The surface this antibody Fv covers is mostly loops, bordered by strands and a stretch of helix, and it mixes many acidic side chains with a few aromatic ones. It belongs to a MutT/NUDIX family protein from Planococcaceae. Every structure and binding outcome here is a computational estimate, and none has been measured.

The target sequence is: MEMSNWKGAAGVCINEKNEVLLVLQGVPGEEKKWTVPAGGIEGAETVEQCCTREFFEETGLSVRVIEKLSTRAGEYEDSKVSFEVVYFKVEVTGGEIVLHREDEWIADVAWKPIAEIRELEMTYPDDAELIESLAVQ

The starting design is: VH: EVQLVESGGGLVQPGGSLRLSCAASGFTFRKLNTHWVRQAPGKGLEWVASISRRGSYTSYADSVKGRFTISADTSKNTAYLQMNSLRAEDTAVYYCARTYPFFPLAALFYWGQGTLVTVSS VL: DIQMTQSPSSLSASVGDRVTITCRASQSIDDFLAWYQQKPGKAPKLLIYSATKLHSGVPSRFSGSRSGTDFTLTISSLQPEDFATYYCQQLWDIVLQRYTFGQGTKVEIK

Modelled complex:
């Protein structure tokens, strides 16, 4: 059983004003882009635990998983390698936004209007469609 | 300012052991993945081993698997490469390098100056 | 494993020449490719990340491009300090974290 299977999770958090919580991140000194809080599974945690852990680490906010939204997955041809990123809808349960200044990776954490999402420089532009589908009308 | 400093290289006989260290300053260890890359005299770059930013995942080139162990001590902002059962073909300059865990921007942005390991009787 | 086939293995060029170095991946690696420059006795230096993005402080005569699994490093007008060995590296294999290098291209004075 030598099949490699990378797994990660991403959290989509939308507030009552139709704003999504995003992080502005990237290489220090280079152009940074907006993304939903996300990361790979570490240790024996579940994908839900990964989502909440990464969300807290990157934003300072504690969240709970409400529902699974989608899965981005793929595999390489001839490959024993697959990857999977599970997107969750999440809800804030506590904490406050904290920007760790010693963390040169993340430059900003902010609520961004979903109506303007297509105008943002996003790390994964396809996330915009998912985020727009969750707006409250 | 980010700096990576390797240490622990030297002359060792075949079958011997060495432990390399990679000390970092200017950022916290847990923010970056750490890699060892070696270069034999007159040869190209060869990836050797990687450890994730939290130390929970490691990977090794087939040529060193079972003989080398990568580890990390986040309290000292230091990564290690324990090299056992050394062979003549392990003779190389060993660089440590670090990358961000951010997928589309992955690259070895930070490199140390290297430490020489010579395996010779 | 993902193989990176780099060509040519060496080339001779004059100051002012346009130099092109190619790297081919054995499978799709999206934009997860970096280019490095290495001078004798020195550590490698990052030039290009994410296939096309110029690292801070690197001269604008360096550029990267991608067409499918073919990646190109271009030096638009070769300078004396550009005589070095250049390596590509894939960083796509995030599951296995087996980050392979091309064999290198030595750029020599003609």
């Amino acid at each position: 059983m030598e099949m490699s299977n990378w797994k990660g999770a991403a959290g989509v958090c939308i507030n009552e004003k139709n704003e999504v919580l995003l992080v502005l991140q990237g290489v220090p000194g280079e152009e940074k882009k907006w993304t939903v809080p996300a990361g790979g599974i570490e240790g024996a945690e579940t994908v839900e635990q990964c989502c909440t852990r990464e969300f807290f680490e990157e934003t300072g906010l504690s969240v709970r998983v409400i529902e699974k939204l989608s899965t981005r997955a793929g595999e390489y041809e001839d490959s024993k390698v697959s990857f999977e990123v599970v997107y969750f809808k999440v809800e804030v349960t506590g904490g406050e936004i904290v920007l760790h200044r010693e963390d040169e990776w993340i430059a900003d954490v902010a609520w961004k209007p979903i109506a303007e999402i297509r105008e943002l420089e996003m790390t994964y532009p396809d996330d915009a469609e998912l985020i727009e589908s969750l707006a409250v009308q | 300012e980010v700096q990576l400093v390797e240490s622990g290289g030297g002359l060792v006989q075949p079958g011997g052991s060495l432990r390399l260290s990679c000390a970092a300053s200017g950022f916290t260890f847990r923010k970056l993945n750490t890699h060892w890359v070696r270069q034999a005299p007159g040869k190209g770059l060869e990836w050797v081993a990687s450890i994730s930013r939290r130390g929970s995942y490691t990977s090794y080139a087939d040529s060193v698997k079972g003989r080398f162990t990568i580890s990390a001590d986040t309290s000292k902002n230091t990564a290690y490469l324990q090299m056992n059962s050394l062979r003549a073909e392990d003779t190389a300059v060993y660089y440590c390098a670090r990358t961000y865990p951010f997928f589309p921007l992955a690259a070895l942005f930070y490199w140390g100056q290297g430490t020489l390991v010579t395996v010779s009787s | 494993d993902i193989q990176m086939t780099q060509s040519p293995s060496s080339l001779s060029a004059s100051v002012g020449d346009r130099v092109t170095i190619t790297c081919r991946a054995s499978q799709s690696i999206d934009d997860f490719l970096a280019w490095y420059q290495q001078k004798p006795g020195k550590a490698p230096k990052l030039l290009i990340y994410s296939a096309t993005k110029l690292h801070s402080g690197v001269p604008s005569r360096f550029s990267g491009s991608r067409s499918g699994t073919d990646f190109t490093l271009t030096i638009s007008s070769l300078q004396p300090e550009d005589f070095a060995t250049y390596y590509c590296q894939q960083l796509w294999d995030i599951v296995l974290q087996r980050y392979t290098f091309g064999q290198g291209t030595k750029v020599e004075i003609k």

Numbering runs sequentially along each chain. Binder residues are marked VH or VL, and unmarked residues are the target's. Each design is made from the running best and compared with it.

Is VL Gln27Met a favourable change for binding? It is predicted to be neutral, and the starting design remains the running best. This CDR-L1 mutation trades a polar amide for a hydrophobic thioether, but neither version docks reliably enough for its contacts to be read.

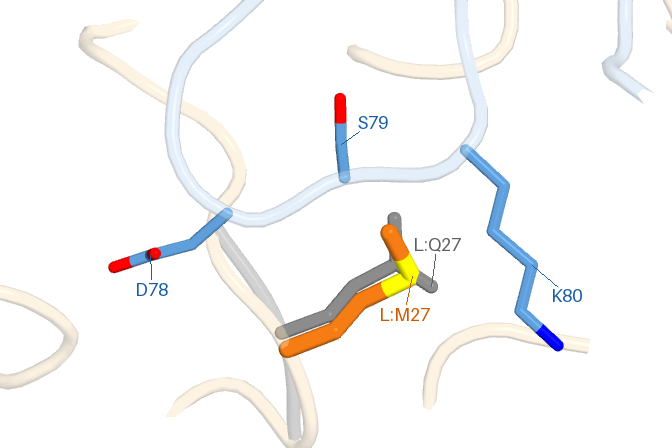
VL Gln27Met near target Asp78, Ser79 and Lys80, with the old binder laid onto the new pose, the old side chain gray, the new one orange and target residues blue. In every panel, a dashed line is a polar contact in that particular model; only those that persist from model to model count as bonds in the text.

Do VH Pro101Arg, VH Tyr110Gln, VL Val95Thr and VL Leu96Phe together make a better binder? No, the prediction is a worse one, and they are dropped. CDR-H3 loses a rigid proline and an aromatic ring, while CDR-L3 changes in polarity and bulk. With no trustworthy pose, no single mutation can be blamed.

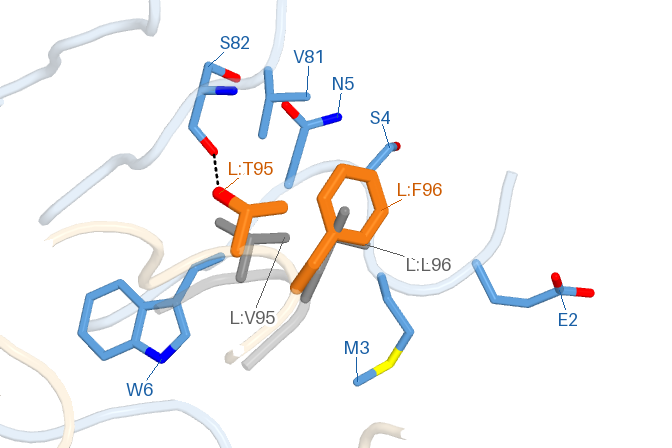
VL Val95Thr and Leu96Phe near target Ser4, Trp6 and Val81.

What is the expected outcome of VH Ser56Tyr? Probably unchanged binding, so serine stays. A large phenol replaces a small side chain in CDR-H2, but the binder's placement remains uncertain.

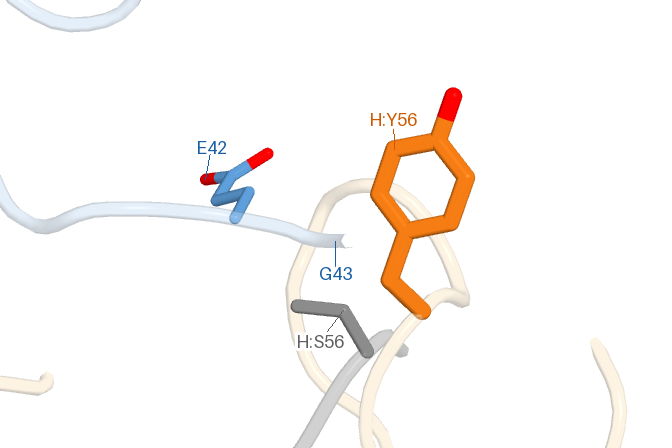
VH Ser56Tyr near target Glu42 and Gly43.

Does the VH Lys31His design bind more tightly than the running best? No, about as tightly in the prediction, and lysine is kept. Histidine removes most of the positive charge at this CDR-H1 position, with no dependable contacts to compare.

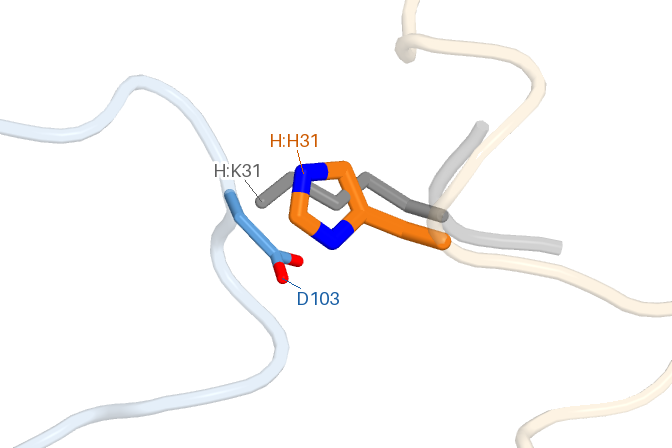
VH Lys31His near target Asp103.

Would VL Val95Ile be a favourable change? The computed effect is neither favourable nor harmful, so valine stays. The extra carbon in CDR-L3 preserves the branched, hydrophobic character and leaves the docking unresolved.

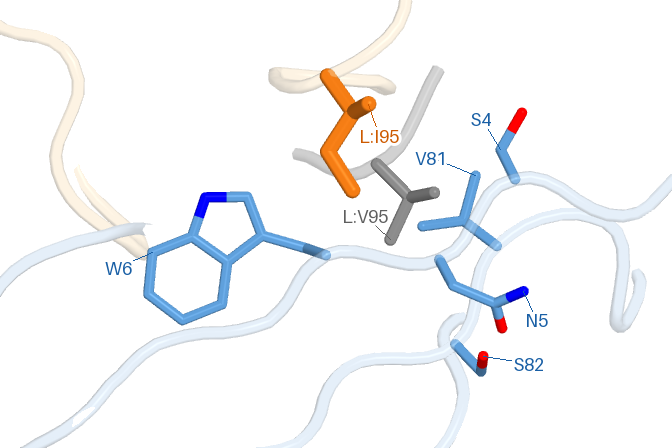
VL Val95Ile near target Ser4, Trp6 and Val81.

Does VH Phe102Trp make a better binder? No, it is predicted to be no different and is set aside. Enlarging this CDR-H3 ring does not settle the binder into a clear orientation.

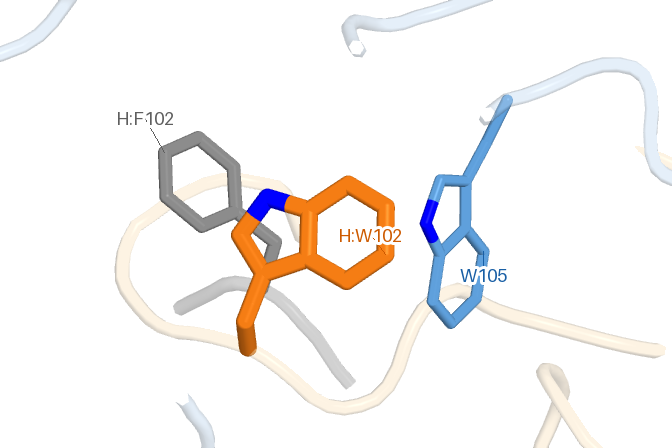
VH Phe102Trp near target Trp105, with the old binder laid onto the new pose.

What should be expected of VH Tyr100Arg? Probably improved binding, and this design becomes the running best. Where the tyrosine version has no reliable placement, the arginine in CDR-H3 rests against target Trp105. A flat, positive guanidinium group pairs well with an indole ring and suits acidic surroundings, which may explain the gain.

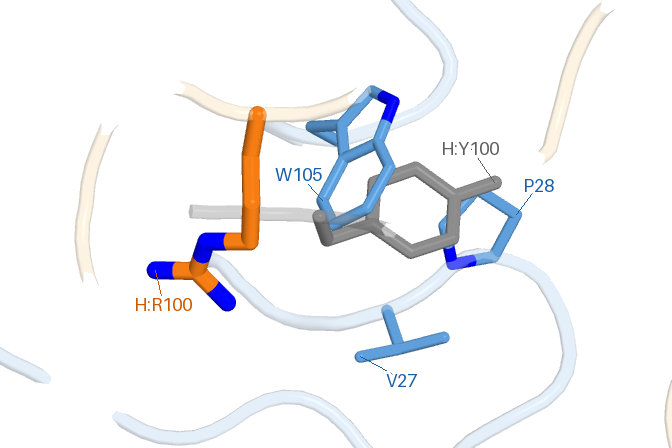
VH Tyr100Arg near target Val27, Pro28 and Trp105.

Does the VL Trp92Ile design bind more tightly than the running best? Yes, it is predicted to, and the mutation is carried forward. In CDR-L3, tryptophan lies against target Ser79 and Val81 and hydrogen-bonds to the Ser79 backbone, whereas isoleucine only grazes them.

Contacts appear elsewhere, however: VH Phe102 meets Gly26, VH Pro104 meets Tyr76, and VL Asp30 hydrogen-bonds to Ser79. A plausible reading is that the bulky ring, despite its own contacts, keeps neighbouring loops from seating.

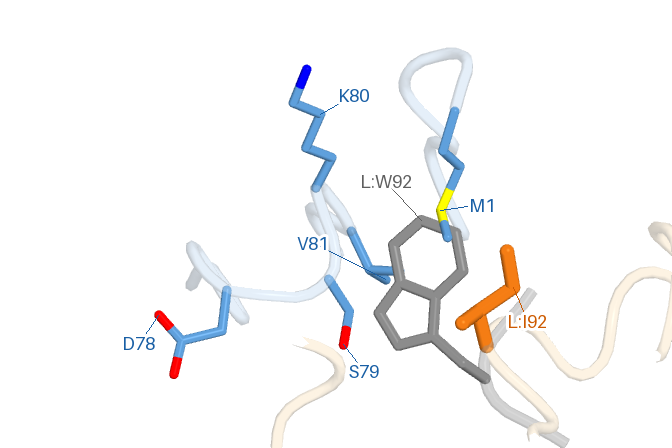
VL Trp92Ile near target Ser79 and Val81.

Is the combination of VH Arg53Tyr, VH Arg100Tyr, VH Phe103Pro and VL Gln97Leu favourable? No, it is predicted to be strongly unfavourable and is discarded. In CDR-H2, VH Arg53 forms salt bridges with Glu42, Glu54 and Glu57, despite lying near the target's own Arg53. Tyrosine there manages only packing and a hydrogen bond with Glu42. In the running best, VH Arg100 hydrogen-bonds to Gln25 and pairs with Asp103; tyrosine loses both links, though it lies against Val27, Pro28 and Trp105.

VH Pro103 gives up phenylalanine's contacts with Trp6, Tyr76, Val81 and Phe83, VL Leu97 loses a hydrogen bond to Ser4, and the binder shifts. Lost charge pairing is a likely contributor, but the mutations' effects cannot be separated.

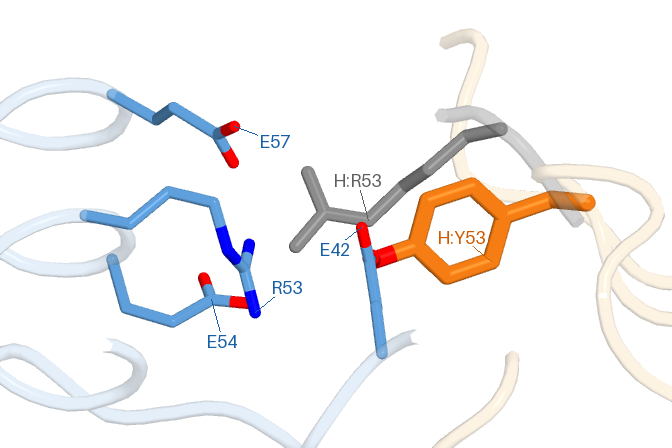
VH Arg53Tyr near target Glu42, Arg53, Glu54 and Glu57.

Does VL Phe32Tyr make a better binder? No, a worse one by prediction, so phenylalanine stays. The original CDR-L1 ring sits against Tyr76 and Ser79, while tyrosine just brushes Tyr76. The contacts gained with VL Trp92Ile also vanish, suggesting that this spot accommodates an added hydroxyl poorly.

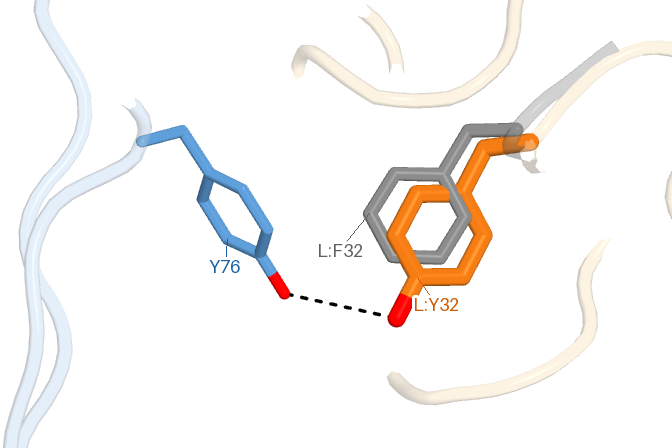
VL Phe32Tyr near target Tyr76, with the old binder laid onto the new pose.

What is the expected outcome of VL Gln97His? Probably unchanged binding, and glutamine is retained. Its hydrogen bond from CDR-L3 to Ser4 is lost and histidine finds no lasting partner, so that bond seems to contribute little.

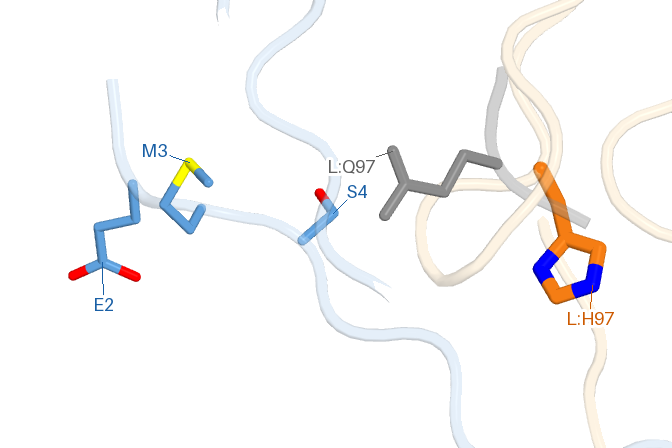
VL Gln97His near target Glu2, Met3 and Ser4.

Does the VL Asp30Gln design bind more tightly than the running best? No, about as tightly as modelled, and it is not adopted. This CDR-L1 aspartate touches Tyr76 and hydrogen-bonds to Ser79, but also lies against the like-charged Asp78. Glutamine keeps only the Tyr76 contact, while other contacts come and go elsewhere. Relief from repulsion may roughly offset the lost hydrogen bonds.

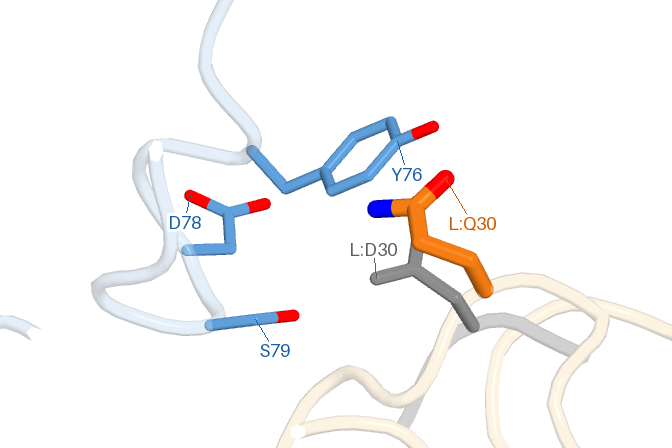
VL Asp30Gln near target Tyr76, Asp78 and Ser79.

Is VL Asp93Arg a favourable change? No, it is computed to be unfavourable, and aspartate stays. Neither side chain holds a steady target contact from this CDR-L3 position, so contacts do not explain the result. Added positive charge is evidently no guarantee against an acidic target.

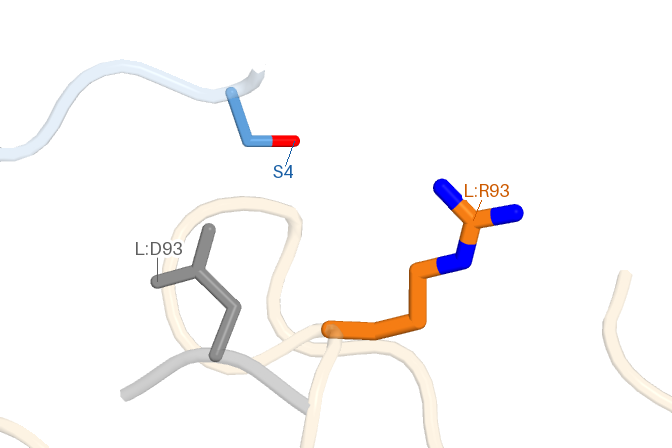
VL Asp93Arg near target Ser4.

Does VH Tyr110Ile make a better binder? No, the prediction is a far worse one, and it is rejected. This CDR-H3 tyrosine hydrogen-bonds to Glu104 and Trp105. Isoleucine, shorter and without a hydroxyl, makes no lasting contact. The binder moves, parting VH Phe27 from Asp103 and VH Phe102 from Gly26 and Trp105. Other contacts form, but the tyrosine appears to be an anchor they cannot replace.

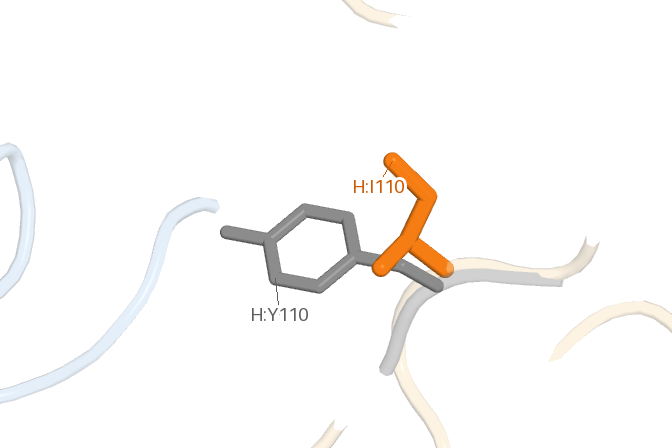
VH Tyr110Ile, with the old binder laid onto the new pose and no target residue close enough to draw.

What is the expected outcome of combining VH Phe29His, VH Arg30Ser, VH Phe103Pro and VL Asp30Ser? Probably much improved binding, and this design becomes the running best. In CDR-H1, VH His29 touches and hydrogen-bonds to target His100, where phenylalanine has no stable partner, and VH Ser30 gives up only a glancing contact with Glu57. VL Ser30 loses the hydrogen bonds to Ser79 but lies against Tyr76 and Glu77 without bringing negative charge near Asp78.

VH Pro103 surrenders phenylalanine's hydrophobic contacts and merely skims Tyr124. Meanwhile VH Pro104 leaves Tyr76, and VH Phe102 moves from Gly26 and Trp105 to Trp6, Ala38 and Gly39, suggesting a rearranged CDR-H3. The same proline appears in a design that fares far worse, so the credit belongs to the combination.

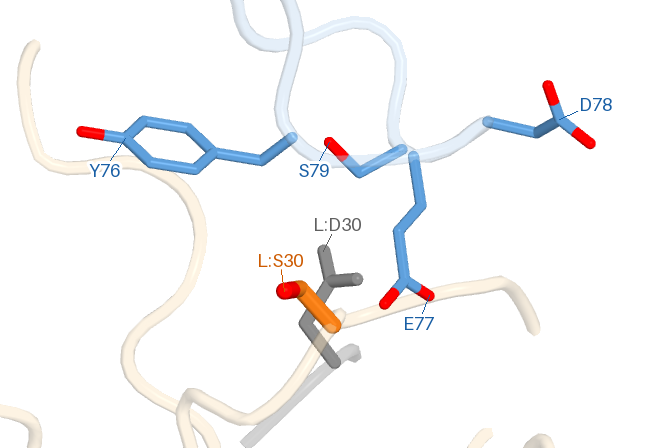
VL Asp30Ser near target Tyr76, Glu77, Asp78 and Ser79.

This design is the best overall, with a confidently modelled interface and predicted binding far better than the start's. It carries VH Phe29His, Arg30Ser, Tyr100Arg and Phe103Pro, with VL Asp30Ser and Trp92Ile.

Its sequence is: VH: EVQLVESGGGLVQPGGSLRLSCAASGFTHSKLNTHWVRQAPGKGLEWVASISRRGSYTSYADSVKGRFTISADTSKNTAYLQMNSLRAEDTAVYYCARTRPFPPLAALFYWGQGTLVTVSS VL: DIQMTQSPSSLSASVGDRVTITCRASQSISDFLAWYQQKPGKAPKLLIYSATKLHSGVPSRFSGSRSGTDFTLTISSLQPEDFATYYCQQLIDIVLQRYTFGQGTKVEIK

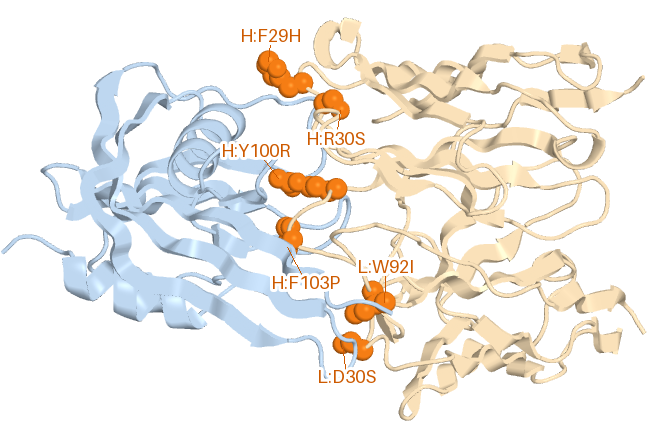
The whole final complex, with the target pale blue, the binder pale orange and side chains that differ from the start as orange spheres.

The predictions favour a binder that holds the loop around target Trp105, using arginine at VH 100 and a hydrogen-bonding tyrosine at VH 110. Around Tyr76, Ser79 and Val81, they favour closely fitted hydrophobic side chains: isoleucine at VL 92 and phenylalanine at VL 32. Evidence from combined mutations also supports arginine at VH 53 facing Glu54 and Glu57, histidine at VH 29 beside His100, a small neutral residue at VL 30, and a CDR-H3 shape that brings VH Phe102 to Trp6.

They disfavour isoleucine at VH 110, tryptophan's bulk at VL 92, an added hydroxyl at VL 32 and arginine at VL 93. Positive charge seems most useful where it has a specific acidic or aromatic partner.